# Reshaping an antibody interface with the chaperone HtpG

The target was the chaperone protein HtpG from Pseudomonadota: MKGQETRGFQSEVKQLLHLMIHSLYSNKEIFLRELISNASDAADKLRFRALSNPDLYEGDGELRVRVSFDKDKRTLTIADNGVGMNRDEVIDHLGTIAKSGTKSFLESMGSDQAKDSQLIGQFGVGFYSAFIVADKVTVRTRAAGDKPENGVFWESAGEGEYTVADITKNDRGTEINLTPA

The starting binder was an antibody Fv: VH: QVQLQESGPGLVKPSETLSLTCTVSGGSIKNKGNSWGWIRQPPGKGLEWIGSISPFGYTNYNPSLKSRVTISVDTSKNQFSLKMNSMTAADTAVYYCARRSKLPDPNNPNKDYYALAYWGQGTLVTVSS VL: QSALTQPPSVSGAPGQRVAISCTGSSANFGPGNYIHWYQQLPRTAPKLLIYGNSNRPSGVPDRFSGSQSGTSASLVITGLQPEDEADYFCQSAKFFPPNEVFGTGTKVTVL

Folding the sequences together gives this model.
């Protein structure tokens, strides 16, 4: 790994993580729906961009989302071959809060537990629901059309900080690994 | 069983900083679904919540104490800590650490509550010249 | 932030029923707030007695019951016993953002 650094989460991300973990409604399956939805959106983004730049498919136009479980490592993986992310996008999307949606989400919290858990999808903050089931979340991603050497590693154990680094990732797209408790 | 134990000085001089540590045993401080709190009780008086910290470093403080309180967690030592600046005689109290635990609603299996289910034994802190 | 109001003391003979009120503002009793009760025996740490307005943790006798309505909560002890002599505190706990407010405390005396 190259250019490894550790960063603190912004205050709003810490609030969001607290809410995801301390949800009064413990429907643990919601994380899978949210992560699959994000992977599907990443595939849709690539399809749209490829209308004007087919080379973004990199010779593999068969878009897919894969969910797998490694019984020996006890890890769950959600992977896509969609648009992926570069390092700046990873830091912006996984270390900070999307400006308007997340603020509105946080302003809506605390009035009704069932309503609060349903708001996750509405405001597009579903990635953080992974911490409902996982002690550690690892992301490996590489943006479509970028060099394999510009892959990005992101990891957090949910202790107020995350690690980001450059990696080589031959395939475009995003892989999320969940290490359960 | 989860156990909490306060440690730190029993005597603090006026204007100095109180530093207390709570050591957690029989469970991990990283356990999602819990948060960790400090509560104090002046001799012969009621309970006052000082603040709490979640496993992700999200802190909340009593507004009346917020300007001089810091709560932190050290996951490598399975501990969380309280620092309180500018101590005065009015801060003389028994200081408790506690775990804010996730507790199920017996009538709705998908609903949980969060209450201070585990407490340390408390440590008396006296502020005196 | 102001403590929740409780009577300073209540008393009863063994076998009697006593009730402890806990009152506050809409900020302490509105949606997303829950009332917990703690028992504190002399020279000991508080112990969770009632959570989520009315639920008993394992090991708490069914003679203890809690309720909440409007801006008021109540702890009721039926069949009062000598070991119930203690201080009792209500607590308003806000789900988000977390904020916890204790009541002023009530001393229960068994006559």
């Amino acid at each position: 790994m190259k250019g490894q650094e550790t960063r603190g989460f912004q205050s709003e991300v810490k609030q969001l993580l607290h809410l995801m973990i301390h949800s009064l409604y413990s429907n643990k399956e919601i994380f899978l729906r949210e992560l699959i939805s994000n992977a599907s959106d990443a595939a849709d983004k690539l399809r749209f961009r490829a209308l004007s730049n087919p080379d973004l498919y990199e010779g593999d136009g068969e878009l897919r989302v894969r969910v797998s479980f490694d019984k020996d490592k006890r890890t769950l993986t959600i992977a896509d071959n969609g648009v992926g992310m570069n390092r700046d996008e990873v830091i912006d999307h996984l270390g900070t809060i999307a400006k308007s949606g997340t603020k509105s989400f946080l302003e809506s919290m605390g009035s009704d537990q069932a309503k609060d858990s349903q708001l996750i999808g509405q405001f597009g903050v579903g990635f953080y629901s992974a911490f409902i089931v996982a002690d550690k979340v690892t992301v490996r991603t590489r943006a479509a059309g970028d060099k394999p050497e510009n892959g990005v590693f992101w990891e957090s154990a949910g202790e107020g900080e995350y690690t980001v680094a450059d990696i080589t990732k031959n395939d475009r797209g995003t892989e999320i690994n969940l290490t359960p408790a | 069983q989860v156990q909490l134990q306060e440690s730190g000085p029993g005597l603090v001089k006026p204007s100095e900083t109180l530093s207390l540590t709570c050591t957690v045993s029989g469970g991990s401080i990283k356990n999602k679904g819990n948060s960790w709190g400090w509560i104090r009780q002046p001799p012969g008086k009621g309970l006052e919540w000082i603040g709490s910290i979640s496993p992700f470093g999200y802190t909340n403080y009593n507004p009346s104490l917020k300007s001089r309180v810091t709560i932190s967690v050290d996951t490598s030592k399975n501990q969380f800590s309280l620092k309180m600046n500018s101590m005065t005689a009015a801060d003389t109290a028994v200081y408790y650490c506690a775990r804010r635990s996730k507790l199920p609603d017996p009538n709705n299996p998908n609903k949980d509550y969060y209450a201070l289910a585990y407490w340390g034994q408390g440590t008396l802190v006296t502020v005196s010249s | 932030q102001s403590a929740l109001t409780q009577p300073p003391s209540v008393s009863g003979a063994p076998g009697q029923r006593v009730a402890i009120s806990c009152t506050g503002s809409s900020a302490n009793f509105g949606p997303g707030n829950y009332i917990h009760w703690y028992q504190q025996l002399p020279r000991t740490a508080p112990k969770l007695l009632i959570y989520g307005n009315s639920n008993r943790p394992s090991g708490v006798p069914d003679r203890f019951s809690g309720s909440q309505s409007g801006t008021s909560a109540s702890l009721v002890i039926t069949g009062l016993q000598p070991e119930d002599e203690a201080d009792y505190f209500c607590q308003s706990a806000k789900f988000f953002p977390p904020n916890e407010v204790f009541g002023t405390g009530t001393k229960v005396t068994v006559l």

The site centred on a target helix carrying Q15, L17, H18, L19, I21 and H22, with target loop residues S26 and G158 nearby. Aromatic side chains from CDR-H2, CDR-H3 and CDR-L3 lay against this helix. Residues are numbered sequentially along each chain shown, rather than by an antibody scheme.

All structures and binding changes described here were computed, not measured. Each design was made from, and compared with, the best one so far, called the parent.

## The contacts around target H18 and H22

The first design carried light-chain P98->R, replacing a CDR-L3 proline that rested on target H18. With this mutation, the binder was predicted to bind worse. No reliable pose emerged, so the cause is uncertain, but proline restricts the backbone and may have held the loop in a useful shape.

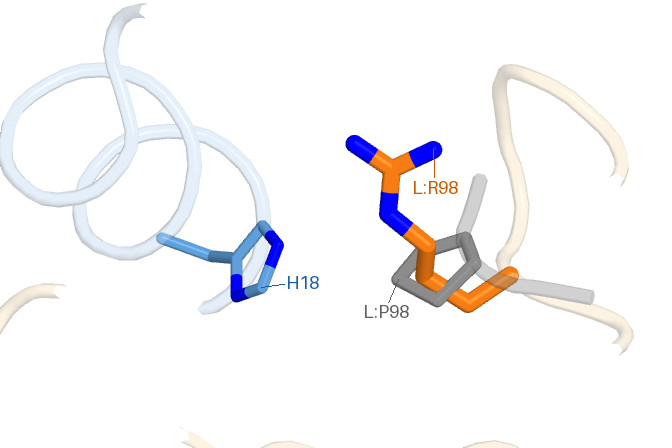
Light-chain P98->R is overlaid on the parent's pose beside target H18, with the old side chain gray, the new one orange and the target blue. The close-ups each come from a single predicted structure, whose polar contacts are dashed; the text goes by what most predictions agree on, which may be fewer bonds.

Heavy-chain Y58->N and light-chain F95->A replaced a tyrosine lying against target Q15 and H18 and a phenylalanine against target L19 and H22. This variant was predicted to bind less tightly than the parent and could not be placed with confidence. Losing aromatic surface along the helix was a plausible cause, although the two mutations could not be separated.

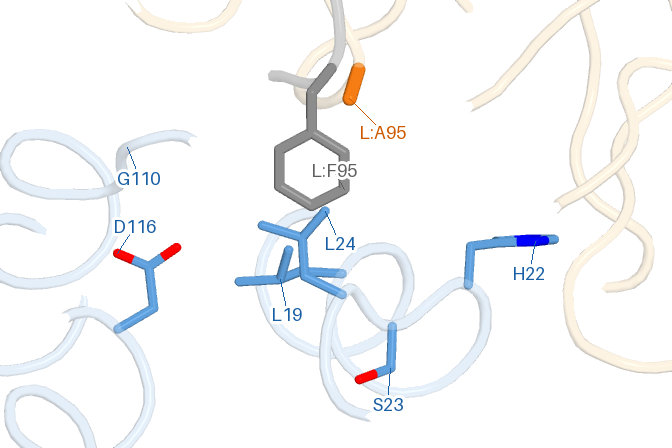
Light-chain F95->A is shown with target L19, H22, S23 and G110.

The next design combined light-chain F95->S and F96->Y. The first ring had touched target L19 and H22, and the second target Q15, H18 and L19. Computed affinity moved downward, and the binding geometry was uncertain. Both changes added polarity near a target leucine, but serine also removed a whole ring, arguably the greater disturbance.

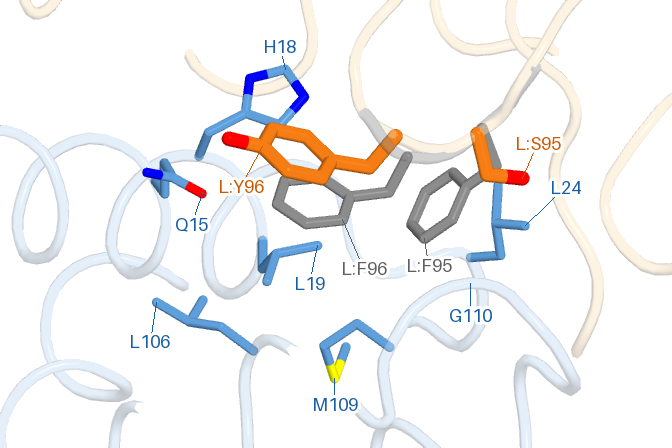
Light-chain F95->S and F96->Y are overlaid on the parent's pose near target Q15, H18, L19 and G110.

Heavy-chain F56->M altered a ring that sat against target L17, I21 and G158, while light-chain F96->R altered the one beside target Q15, H18 and L19. The binder ended up with worse predicted binding and no dependable pose. A flexible methionine may have filled its site less well, or a charge may have been unwelcome next to target L19.

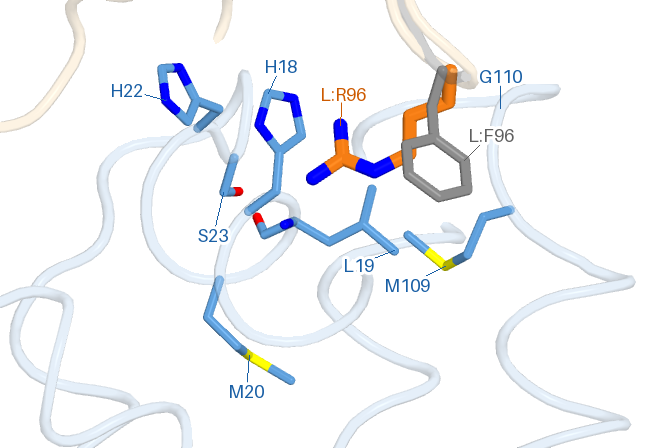
Light-chain F96->R is overlaid on the parent's pose near target H18, L19, H22 and M109.

Heavy-chain Y114->H changed a CDR-H3 tyrosine that lay on target H22 and hydrogen-bonded to its backbone. The variant was expected to hold the target less tightly than the parent. Its contacts could not be assigned reliably, but histidine is shorter and perhaps could not provide both the packing and the bond.

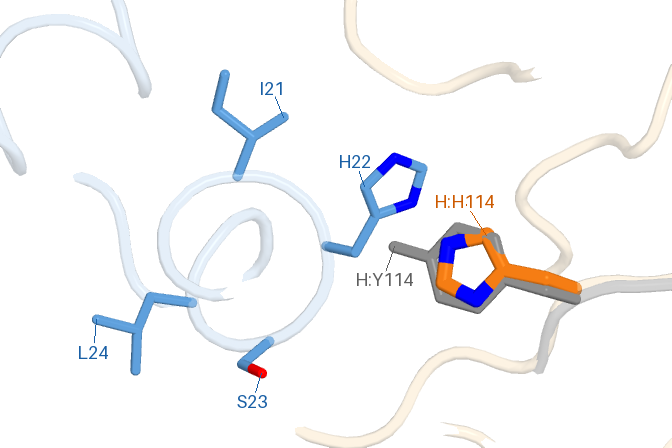
Heavy-chain Y114->H is shown with target I21, H22, S23 and L24.

Heavy-chain F56->K and Y114->L together replaced the rings on target L17, I21 and G158 and on target H22. Modelled affinity fell, and no trustworthy placement was found. Lysine brought charge to a largely nonpolar patch and leucine had no hydroxyl to offer, so either could have contributed.

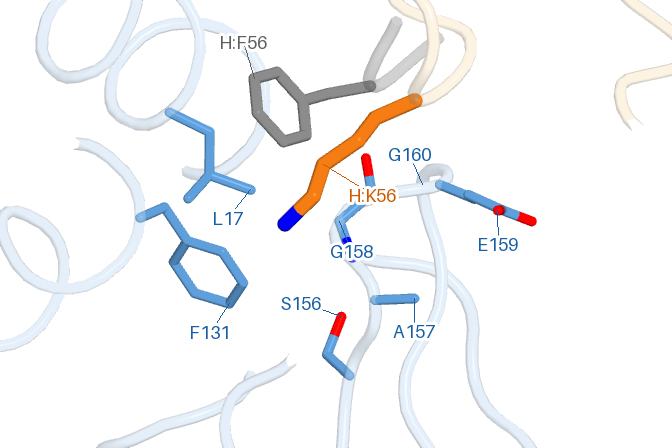
Heavy-chain F56->K is overlaid on the parent's pose near target L17, F131, G158 and E159.

Heavy-chain K102->R, at a lysine hydrogen-bonded to target S26, was paired with heavy-chain Y114->K, at the tyrosine on target H22. Predicted binding came out worse, again without a clear pose. The pair could not be disentangled, but the result fitted a preference for tyrosine at heavy-chain position 114. The starting binder remained the parent.

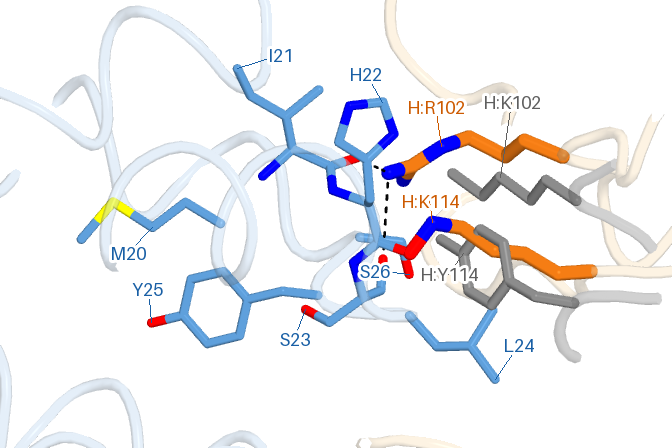
Heavy-chain K102->R and Y114->K are shown with target H22, L24, Y25 and S26.

## The loops flanking the helix

Heavy-chain G57->R put a long side chain on a CDR-H2 glycine that only grazed target K14. This variant was predicted to bind far more tightly and became the parent. The arginine lay against target E159 and G160 and formed a salt bridge with E159. The gain probably came from reaching an acidic loop without giving up an existing side chain.

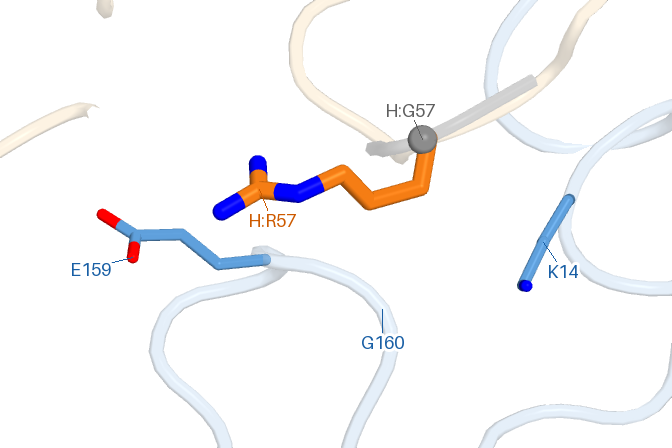
Heavy-chain G57->R is shown with target K14, E159 and G160.

Heavy-chain K102->M and light-chain F95->L came next. In the new parent, the lysine just brushed target Y25, and the phenylalanine touched target H22, S23 and G110. Computed affinity declined. Methionine packed against target Y25, and the backbone of heavy-chain N110 gained a hydrogen bond to target Q113, but leucine kept only target G110. Losing the ring's hold on the helix may have outweighed the additions.

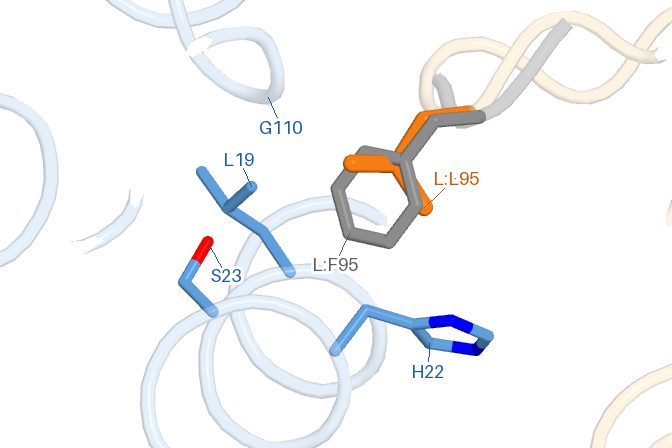
Light-chain F95->L is shown with target L19, H22, S23 and G110.

The same two residues, one near target Y25 and the other on target H22, S23 and G110, were then changed by heavy-chain K102->I and light-chain F95->S. The binder ended up binding worse in the prediction. Isoleucine met target Y25, while serine retained only target H22. Elsewhere, heavy-chain K32 lost a salt bridge with target D135 and light-chain P98 left target H18, suggesting a disturbance beyond the mutated sites.

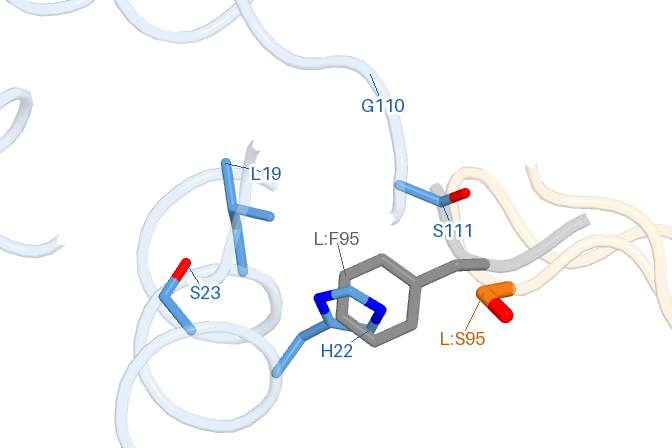
Light-chain F95->S is shown with target L19, H22, S23 and G110.

Heavy-chain K30->R changed a CDR-H1 lysine salt-bridged to target E159, and heavy-chain D112->R reversed the charge of an aspartate that skimmed target S26 and Q113. The variant was predicted to bind more tightly than the parent, and both mutations were carried forward.

Heavy-chain R30 kept the salt bridge, while heavy-chain R112 lay against target L24 and made a backbone-to-backbone hydrogen bond with it. Heavy-chain K32 gained hydrogen bonds to the target backbone at D135 and A157, and the backbones of heavy-chain N110 and target S26 paired. These bonds may have more than repaid two losses: the bridge from heavy-chain R57 to target E159 and the contact of light-chain P98 with target H18. Neither mutation could be credited alone.

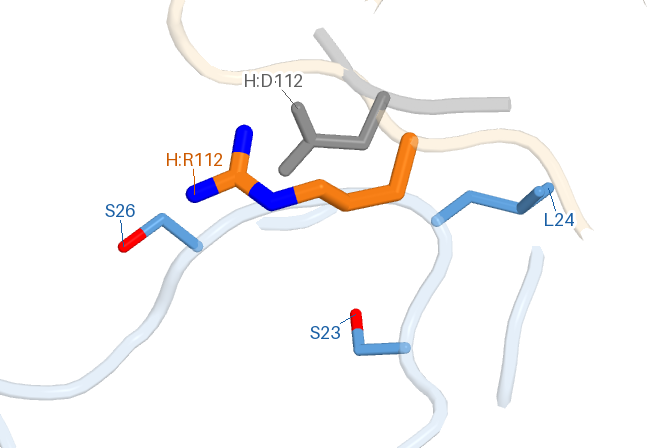
Heavy-chain D112->R is shown with target S23, L24 and S26.

## The flanks of the helix, from target Q15 to Y25

Heavy-chain K32->F was combined with light-chain F96->I. The lysine had bridged to target D135 and hydrogen-bonded to the target backbone at D135 and A157, while its own backbone bonded to target H22. The phenylalanine had rested on target L19. Predicted affinity dropped sharply, with no credible pose. A phenyl ring cannot replace lysine's polar interactions, which offered a likely explanation, though the light-chain change may have added to the loss.

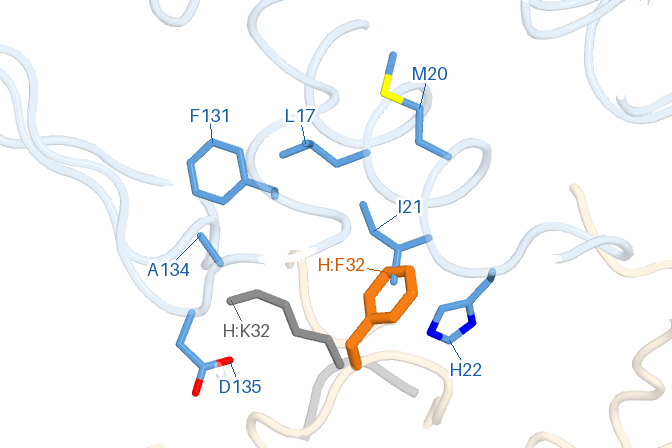
Heavy-chain K32->F is overlaid on the parent's pose near target I21, H22, F131 and D135.

Heavy-chain K102->I was then paired with light-chain F96->Y. By now the lysine had no consistent partner, and the phenylalanine touched target L19. The binder came out with better predicted binding and became the parent.

Isoleucine packed against target Y25, while tyrosine kept target L19 and added packing and a hydrogen bond with target Q15. Heavy-chain R30 gained contacts with target D135 and heavy-chain R57 recovered its salt bridge, although heavy-chain K32 lost its hydrogen bonds to target H22, D135 and A157. Both substitutions plausibly suited their neighbours, with a nonpolar group meeting a ring and a hydroxyl meeting an amide, but their shares were unknown.

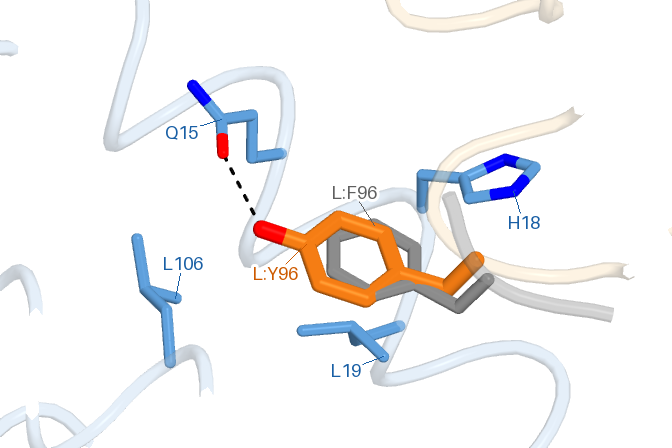
Light-chain F96->Y is shown with target Q15, H18, L19 and L106.

## The nonpolar surfaces at target I21, Y25 and their neighbours

Heavy-chain F56->Y added a hydroxyl to the ring nestled among target L17, I21 and I132, and heavy-chain P109->S replaced a proline that grazed target S26. This variant was predicted to bind far less tightly than the parent. Tyrosine touched target L17 and F131 and bonded to the F131 backbone, but left I21 and I132. Serine made only glancing contacts, and light-chain F95 lost its hold on target H18. Accommodating the hydroxyl may have displaced the ring from its nonpolar seat.

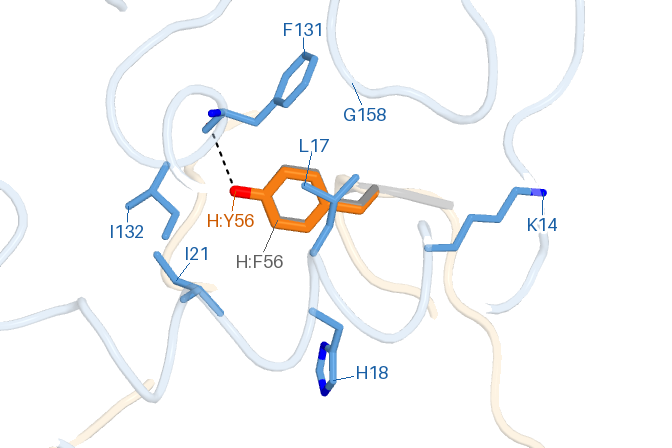
Heavy-chain F56->Y is shown with target L17, I21, F131 and I132.

Heavy-chain G33->I and Y113->T changed a glycine that brushed target I21 and a tyrosine with no lasting target contact. Computed affinity hardly moved, and the parent was kept. Isoleucine reached target Y25, while threonine found no steady partner. Heavy-chain Y114 traded its bond and packing with target H22 for contact with H18, as heavy-chain K32 and R112 met target I21 and H22, respectively. Gains and losses may have cancelled.

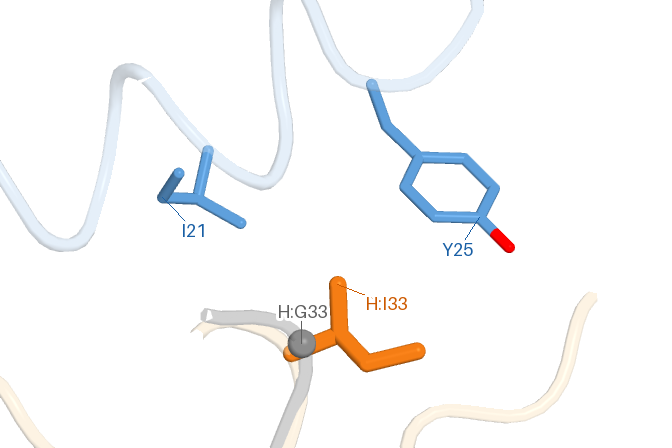
Heavy-chain G33->I is shown with target I21 and Y25.

Light-chain F95->S was made alone, at a residue that lay against target H18 and H22 and bonded to H18 through its backbone. The binder was predicted to bind worse. Serine scarcely reached target H22, and heavy-chain R30 lost its contacts with target D135. New heavy-chain packing on target H18 and I21 apparently did not compensate. This single mutation suggested that the missing ring had also burdened the earlier pairs containing it.

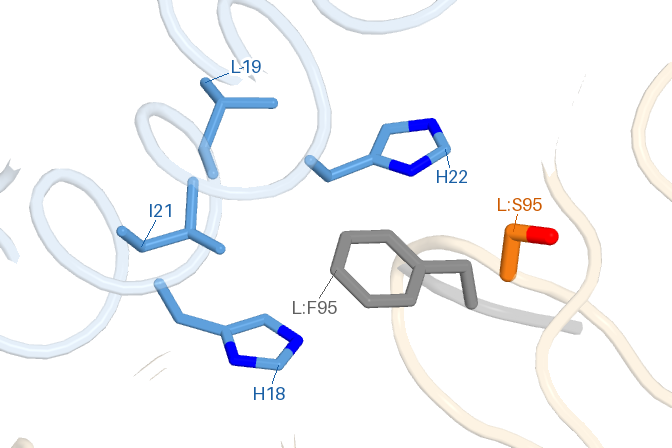
Light-chain F95->S is shown with target H18, L19, I21 and H22.

Heavy-chain F56->Y, at the ring on target L17, I21 and I132, was combined with heavy-chain R112->S, at an arginine now resting on target Y25. The variant was expected to bind far less tightly than the parent. Tyrosine again bonded to the backbone of target F131 and lost I132, while serine only skimmed target H22 and Q113. Despite some new contacts elsewhere, hydrogen bonds from heavy-chain Y114 to target H22 and from light-chain F95 to target H18 disappeared. Two large losses sharing heavy-chain F56->Y cast suspicion on the hydroxyl, although it was never tested alone.

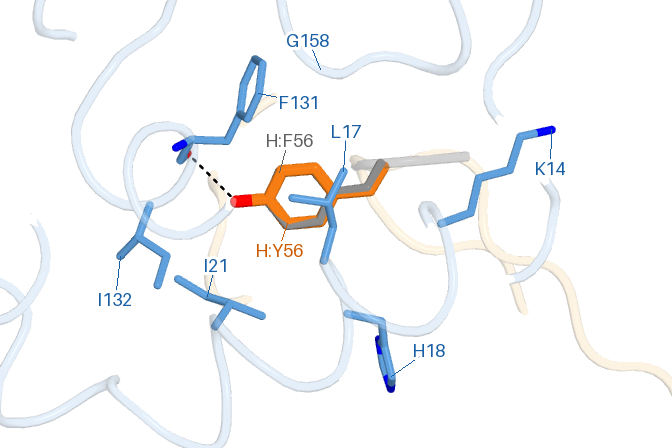
Heavy-chain F56->Y is shown among target L17, H18, I21, F131 and I132.

## The whole interface

The best design overall had this sequence: VH: QVQLQESGPGLVKPSETLSLTCTVSGGSIRNKGNSWGWIRQPPGKGLEWIGSISPFRYTNYNPSLKSRVTISVDTSKNQFSLKMNSMTAADTAVYYCARRSILPDPNNPNKRYYALAYWGQGTLVTVSS VL: QSALTQPPSVSGAPGQRVAISCTGSSANFGPGNYIHWYQQLPRTAPKLLIYGNSNRPSGVPDRFSGSQSGTSASLVITGLQPEDEADYFCQSAKFYPPNEVFGTGTKVTVL

It carried heavy-chain K30->R, G57->R, K102->I and D112->R with light-chain F96->Y. It was predicted to bind far better than the starting binder, and its interface was modelled with confidence.

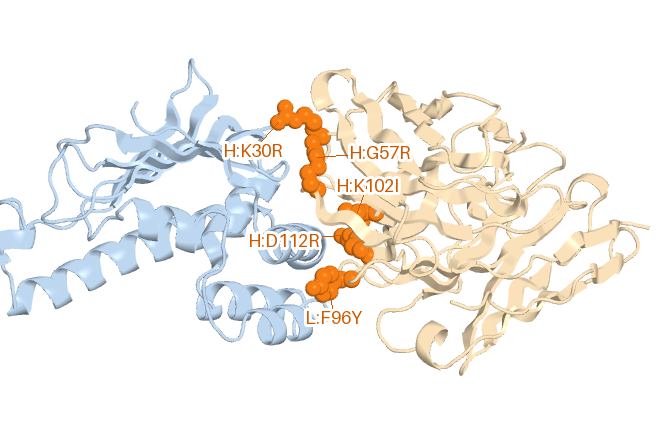
The final complex is shown with the target pale blue, the binder pale orange and the side chains that differ from the start as orange spheres.

The predictions favored aromatic cover along the target helix. Heavy-chain F56 sat on target L17, I21 and I132, heavy-chain Y58 on target K14, Q15 and H18, and heavy-chain Y114 on target H22. Light-chain F95 covered target H18 and H22, with light-chain P98 also on H18, while light-chain position 96 accepted a tyrosine able to bond to target Q15.

Around this core, they favored positive side chains facing target D135 and E159. Heavy-chain R57 gave the only gain traced to a single mutation, heavy-chain R30 also bridged to target E159, and heavy-chain K32 bonded to the target backbone at F131 and A134. Heavy-chain I102 and R112 supplied packing against target Y25, though each arrived as part of a pair.

The predictions argued most directly against serine at light-chain 95, arginine at light-chain 98 and histidine at heavy-chain 114. Paired mutations further cautioned against removing the other rings on the helix, replacing heavy-chain K32 with a nonpolar residue, or adding polarity at heavy-chain 56, even when that offered a new hydrogen bond.